# Fitting a minibinder to a bacterial glycosyltransferase

The binder covers a largely helical surface of a glycosyltransferase from Pseudomonadota, where hydrophobic side chains lie among polar and charged ones. It is a helical minibinder of 89 residues.

Target sequence: MIFVTVGTTLPFDDLIRLVDEAVGCGAIQDKVICQIGHGAYQPRHCEFFHYSQSLSDYLDQADRVICHGGTGSTLDVVARGKKFVAVANPKGADDHQTQFLARLAKVVPILWTRELSEVLPLLARAENYRYQTAEVPSLADDLNGYIAQLGSEAV

Starting binder: MTKLDILMEIAAEFFKIMKEKGLGSPELIDEAEKKLEEVFKKLKEDGDPEPLKEFLEEFAIKMLDEQASENALPVLQRVYDIFKEMGIF

The two are predicted to dock like this:
Amino acid sequence: MIFVTVGTTLPFDDLIRLVDEAVGCGAIQDKVICQIGHGAYQPRHCEFFHYSQSLSDYLDQADRVICHGGTGSTLDVVARGKKFVAVANPKGADDHQTQFLARLAKVVPILWTRELSEVLPLLARAENYRYQTAEVPSLADDLNGYIAQLGSEAV
Amino acid sequence: MTKLDILMEIAAEFFKIMKEKGLGSPELIDEAEKKLEEVFKKLKEDGDPEPLKEFLEEFAIKMLDEQASENALPVLQRVYDIFKEMGIF
């Protein structure tokens, strides 16, 4: 199964249409599920939804992911070690998605693009592409301890 | 104690720990802390989460740009996990 997510804030109909047409013509043979968020284009060949309370089940079941260049979505996919392609949505303010993905790629060699024509070739490449996920430093341990202390004090 | 009050306490501790461990320049951390206080005030006033989302995007870009280091990624991942647990994303 391939999971496609464009988040919940910005529509990305051009990406959803690209993937939908690829399924329809047989270029993608996998089952595809799309989160289209605020998008108006409704896929003809893919399952889709606008919003979910959690994406964890979709991400866990996915063999490959196509995600927009939203910071939260991309960081979640990387943290899970998923095979994926990140696609910068040009509708974002000040091209923030391109800026973020370009900088992230210097730290973690992710497959990403701002060109829709590159999405399907990169998706194919993602099948056999591995990137290293960084180990969580002591900051995360310190914060988890603090959060647990807050929960204990609330009880 | 509201979710926002809890987030504000977590944010204060987060920036304190960043300073203690040298994760990010003092200028970046102080600017981010000041900006986040403004964002929290606005969120309290009108309940709109979009300024917070924009802040987090800009903070991520600055962290990765200034640090260009392995430490920036786990910090950003933890920040986003906290906001997701609190229902912001």

All structures and outcomes here are computed, not measured, with binding judged from each variant's predicted interface. Each round makes its swaps together in the parent, the best binder so far, and is compared with it.

## Round 1: Ala68 to Lys, Gln77 to Lys

Binder Ala68 grazes target Val107, while Gln77 lies against target Leu75 and Ala79 and hydrogen-bonds to the Leu75 backbone. The pair of swaps is predicted to be tolerated, and the parent stays. Lys77 trades the hydrogen bond for a salt bridge with target Asp76, perhaps an even exchange.

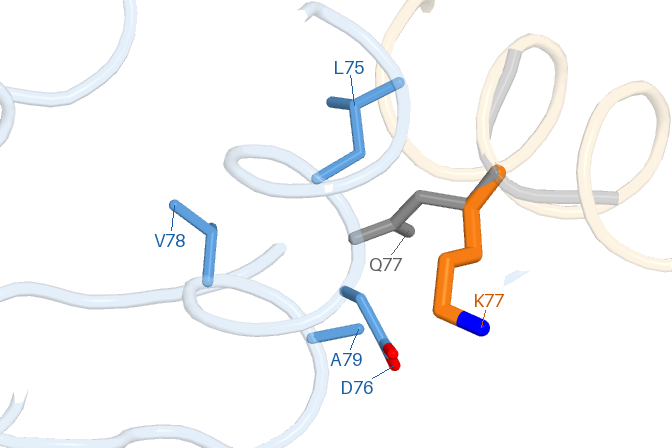
Gln77 to Lys beside target Leu75, Asp76 and Ala79, with the old side chain gray, the new one orange and target residues blue. The close-ups each come from a single predicted structure, whose polar contacts are dashed; the text goes by what most predictions agree on, which may be fewer bonds.

## Round 2: Glu50 to Lys, Ile61 to Val, Asp65 to Trp

Binder Glu50 brushes target Thr9, Ile61 nestles among target His96, Gln99, Phe100 and Arg103, and Asp65 forms a salt bridge with that arginine. These swaps are predicted to be damaging and are dropped. The variant cannot be placed reliably, though reduced packing and a lost charge pair are plausible causes.

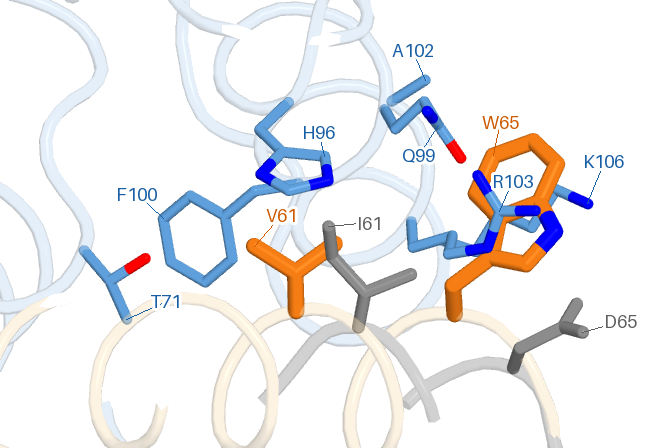
Ile61 to Val and Asp65 to Trp, laid onto the parent's pose near target Phe100 and Arg103.

## Round 3: Glu58 to Gln, Leu64 to Ile, Gln77 to Trp

Binder Glu58 skims target His96, Leu64 meets target Phe100, Arg103 and Leu104, and Gln77 adjoins target Leu75 and Ala79. The combination is predicted to be damaging and is discarded. Its placement is uncertain, but isoleucine's branching near the backbone or tryptophan's bulk may spoil the fit.

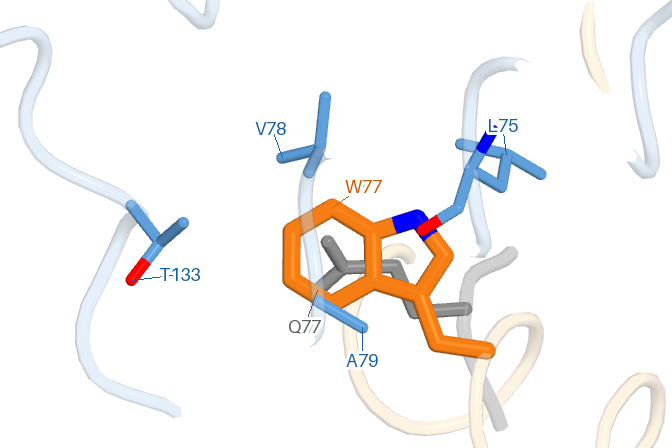
Gln77 to Trp near target Leu75, Val78 and Ala79.

## Round 4: Val75 to Tyr, Arg78 to Asn

Binder Val75 rests against target Leu139, and Arg78 hydrogen-bonds to target Asn144. Replacing both is predicted to be damaging, so the parent stands. No dependable binding arrangement emerges; tyrosine may crowd the site, or asparagine may lack the reach.

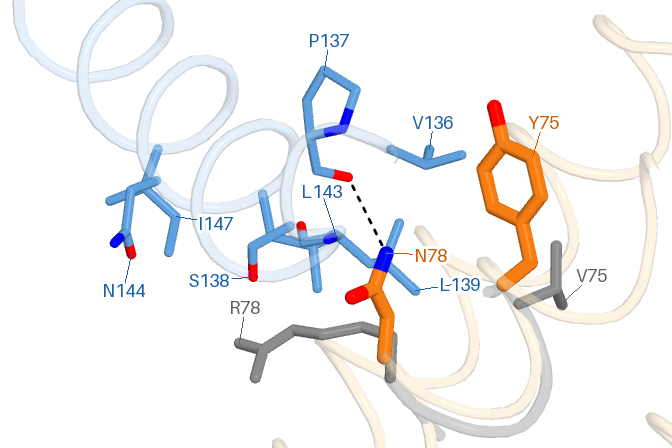
Val75 to Tyr and Arg78 to Asn near target Leu139, Leu143 and Asn144.

## Round 5: Ile10 to Gln, Glu57 to Thr

Binder Ile10 contacts target Ile147, while Glu57 only grazes target Thr71 and His96. This pair is predicted to be strongly advantageous and gives a new parent.

Gln10 has no lasting partner, but Thr57 hydrogen-bonds to target Thr71 and lies against His96. Binder Glu50 and Lys53 gain hydrogen bonds to target Thr9 and Thr8, respectively. The compact threonine may let the third helix settle closer, although neither swap is tested alone.

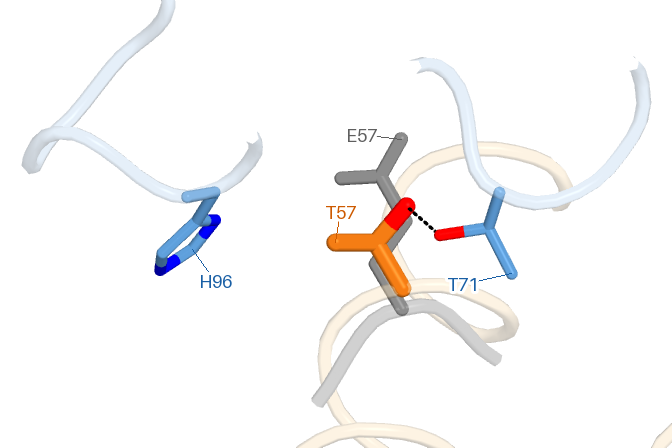
Glu57 to Thr beside target Thr71 and His96.

## Round 6: Glu13 to Lys, Lys16 to Arg

Binder Glu13 leans on target Tyr146, and Lys16 makes no persistent contact. The swaps are predicted to be advantageous and are carried forward. Arg16 remains free, while Lys13 and binder Ile17 now meet target Leu150, and binder Phe14 reaches target Ile147. Better seating of the first helix may explain the gain.

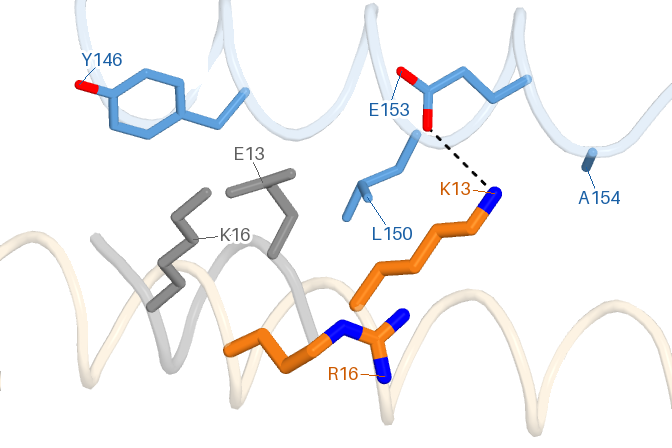
Glu13 to Lys and Lys16 to Arg near target Tyr146, Leu150 and Glu153.

## Round 7: Asp65 to Tyr, Gln77 to Met

Binder Asp65 pairs with target Arg103, and Gln77 touches target Ala79. Together these swaps are predicted to be severely damaging, and neither is kept. Met77 adds contact with target Leu75. Tyr65 still touches Arg103 but cannot form the salt bridge, and binder Ile61 loses that arginine, making position 65 the likelier culprit.

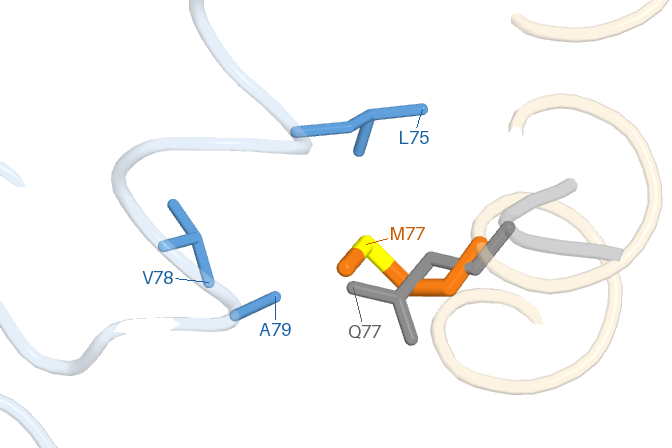
Gln77 to Met beside target Leu75, Val78 and Ala79.

## Round 8: Ile61 to Glu, Leu64 to Val

Binder Ile61 and Leu64 jointly cover target Phe100 and Arg103. Changing both is predicted to be severely damaging, and the parent remains. The model finds no convincing placement. Glutamate brings charge into a hydrophobic contact and valine shortens its neighbor, probably undermining the patch.

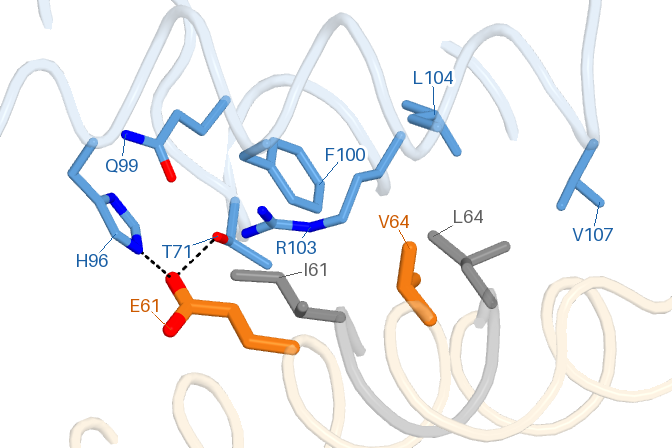
Ile61 to Glu and Leu64 to Val near target Phe100, Arg103 and Leu104.

## Round 9: Glu50 to Leu, Ile61 to Phe

Binder Glu50 hydrogen-bonds to target Thr9, and Ile61 sits between target His96 and Arg103. The pair is predicted to be highly damaging and is set aside. Again the placement is unreliable. Leucine's side chain cannot hydrogen-bond, and a phenyl ring may not fit where isoleucine does.

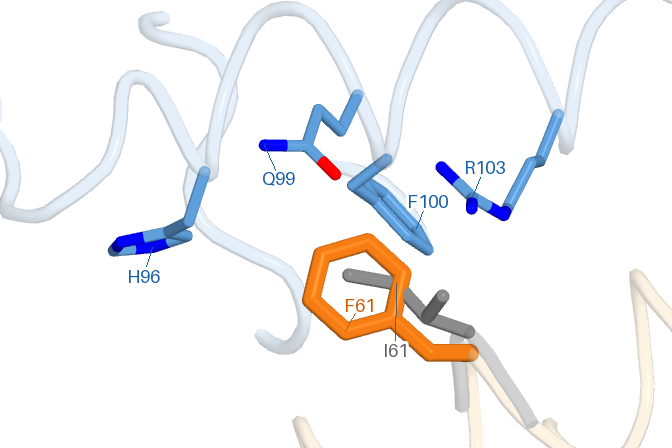
Ile61 to Phe among target His96, Gln99, Phe100 and Arg103.

## Round 10: Glu70 to Asp, Leu73 to Val, Tyr80 to Met

Binder Glu70 brushes target Val107 and Val136, Leu73 contacts target Val78 and Val108, and Tyr80 covers target Gly72, Leu75 and Asp76. These swaps are predicted to be severely damaging and are dropped. Asp70 and Val73 make only glancing contacts, and Met80 keeps just target Gly72, suggesting that the fourth helix loosens.

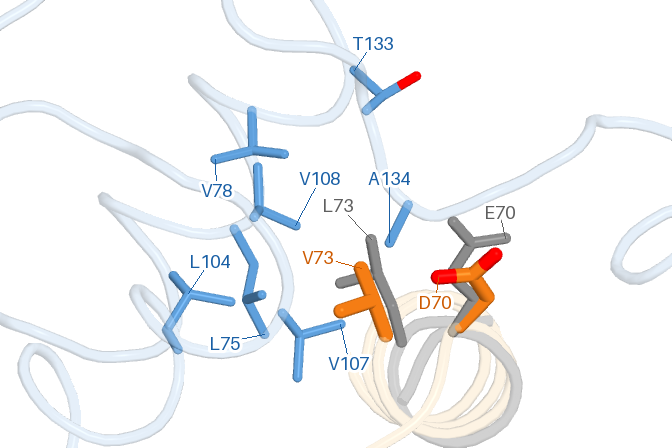
Glu70 to Asp and Leu73 to Val near target Val78, Val107 and Val108.

## Round 11: Asp65 to Glu, Tyr80 to Asn, Asp81 to Gln

Binder Asp65 pairs with target Arg103, Tyr80 spans target Gly72, Leu75 and Asp76, and Asp81 has no regular partner. The set is predicted to be advantageous and yields the next parent.

Glu65 preserves the salt bridge. Asn80 still touches target Leu75 and hydrogen-bonds to Asp76, so the ring seems dispensable. Gln81 contacts target Leu139 and hydrogen-bonds to the Pro137 backbone. Neutral amides may suit this region because they donate hydrogen bonds without repelling target Asp76.

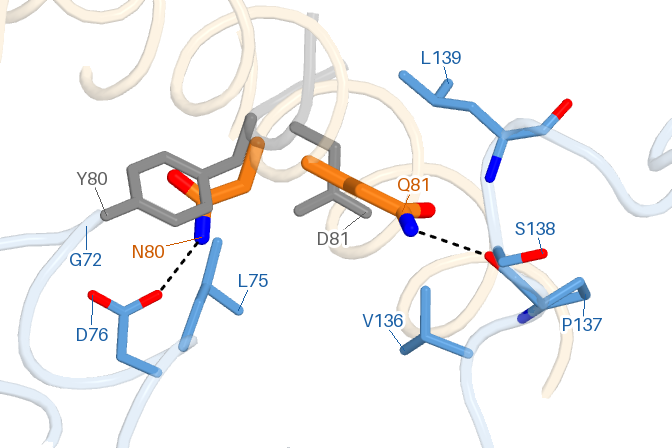
Tyr80 to Asn and Asp81 to Gln near target Asp76, Pro137 and Leu139.

## Round 12: Glu50 to Asp, Arg78 to Asn, Gln81 to Glu

Binder Glu50 hydrogen-bonds to target Thr9. Arg78 and Gln81 both hydrogen-bond to the backbone around target Pro137 and touch Leu139. Predicted to be severely damaging, these swaps leave the parent in place. Asp50 merely grazes Thr9, Asn78 loses its hold, and Glu81 lies near the like-charged target Asp76. Shorter reach and repulsion probably both contribute.

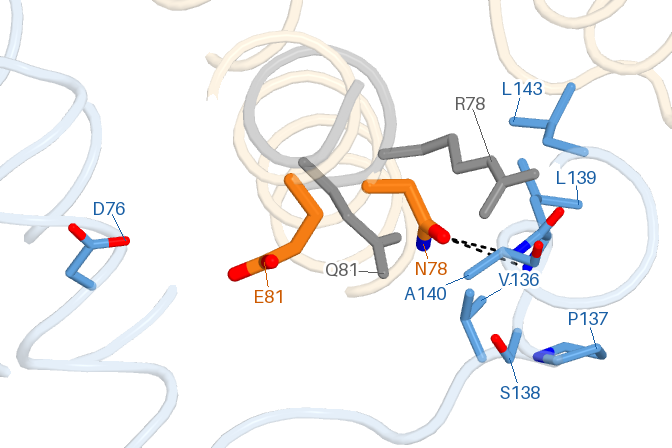
Arg78 to Asn and Gln81 to Glu near target Asp76, Pro137 and Leu139.

## Round 13: Phe14 to Leu, Ser69 to Phe, Asn80 to Ser

Binder Phe14 contacts target Leu143, Ser69 skims target Val107, and Asn80 hydrogen-bonds to target Asp76. The trio is predicted to be damaging and is not kept.

The binder shifts: Phe69 meets target Val78, Leu104 and Val108, Leu14 moves to target Ile147, and Ser80 only brushes target Gly72. The hydrogen bonds to target Thr8 and Thr9 vanish, so the new packing may cost more than it adds.

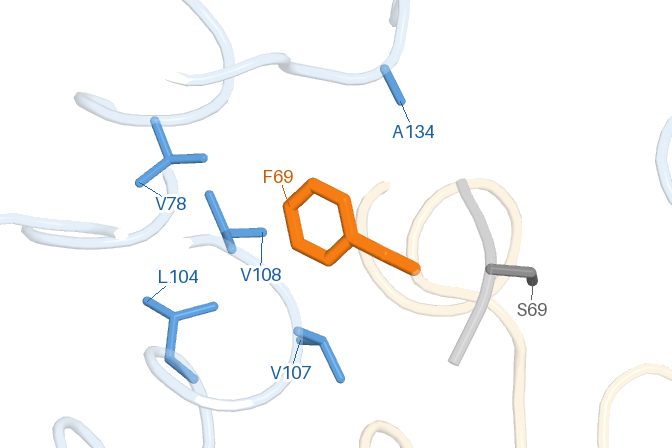
Ser69 to Phe near target Val78, Leu104 and Val108, with the old binder laid onto the new pose.

## Round 14: Leu7 to Gly, Glu70 to Met, Pro74 to Lys

Binder Leu7, Glu70 and Pro74 lightly touch target Leu139, Val107 and Ala134, respectively. Swapping all three is predicted to be advantageous, and the variant becomes the parent.

Met70 settles against target Val107 and Thr133, where a flexible nonpolar chain plausibly fits better than a carboxylate. Gly7 makes no stable contact and Lys74 only faint ones, so the contacts do not explain any contribution from them.

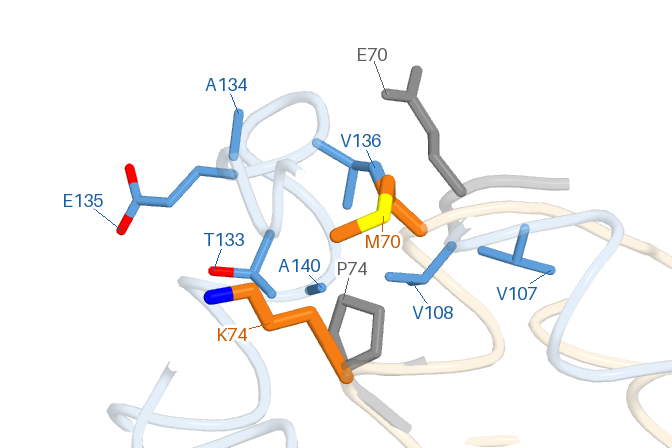
Glu70 to Met and Pro74 to Lys near target Val107, Thr133 and Glu135.

## Round 15: Glu20 to Lys, Gln77 to Ile, Lys84 to Met

Binder Glu20 has no steady partner, Gln77 touches target Ala79, and Lys84 forms a salt bridge with target Asp76. The swaps are predicted to be tolerated but are not adopted. The binder shifts, with Lys20 still free, Ile77 against Ala79 and Met84 against Asp76. Both the salt bridge and binder Asn80's hydrogen bond to Asp76 disappear, suggesting neither is essential.

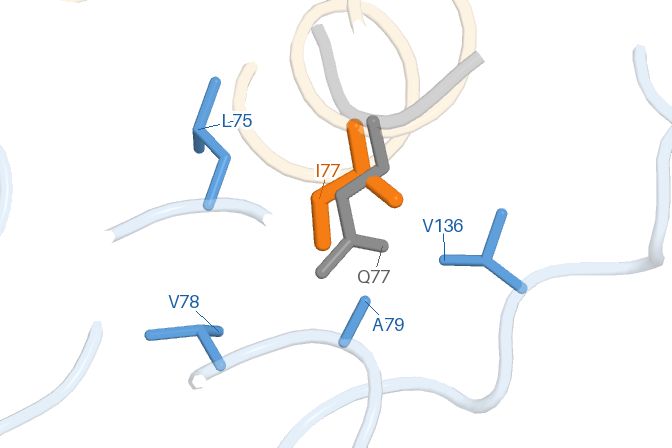
Gln77 to Ile near target Leu75, Val78 and Ala79.

## Round 16: Ile17 to Ala, Lys84 to Met

Binder Ile17 lies against target Tyr146, and Lys84 pairs with target Asp76. This combination is predicted to be tolerated, leaving the parent unchanged. The binder shifts and again loses its polar links to Asp76. Ala17 meets target Ile147, while binder Phe14 takes over Tyr146, perhaps compensating.

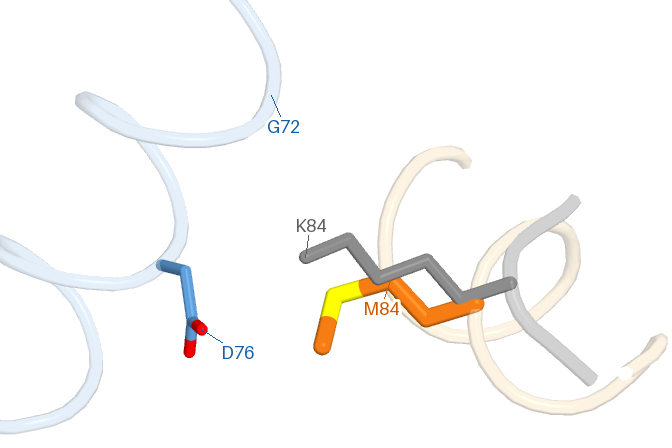
Lys84 to Met beside target Gly72 and Asp76.

## What the target wants from a binder

The best design comes from round 14 and also carries the swaps of rounds 5, 6 and 11. It is predicted to bind far better than the start, with a confidently modelled interface.

Final binder: MTKLDIGMEQAAKFFRIMKEKGLGSPELIDEAEKKLEEVFKKLKEDGDPEPLKEFLTEFAIKMLEEQASMNALKVLQRVNQIFKEMGIF

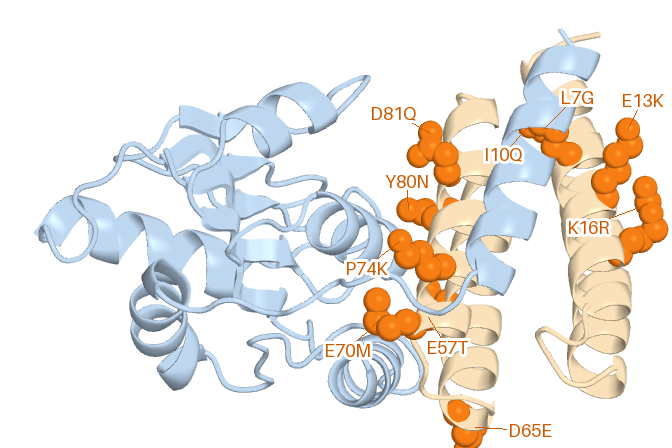
The final complex, with the target pale blue, the binder pale orange and side chains that differ from the start as orange spheres.

Because swaps come in groups, preferences at single positions are inferences. On the binder's third helix, the predictions favor Ile61 and Leu64 over target Phe100, an acid at 65 for target Arg103, a small hydroxyl-bearing residue at 57 for target Thr71, and Glu50 and Lys53 reaching target Thr9 and Thr8.

On the fourth helix they favor nonpolar Met70 and Leu73 by target Val107, a long Arg78, and neutral amides at 80 and 81. Binder Lys13 and Phe14 cover target Leu150 and Ile147, while positions 17, 77 and 84 allow some variation.

The predictions discourage reshaping or charging binder positions 61 and 64, removing the acid at 65, shortening 50, 73 or 78, and placing a carboxylate close to target Asp76.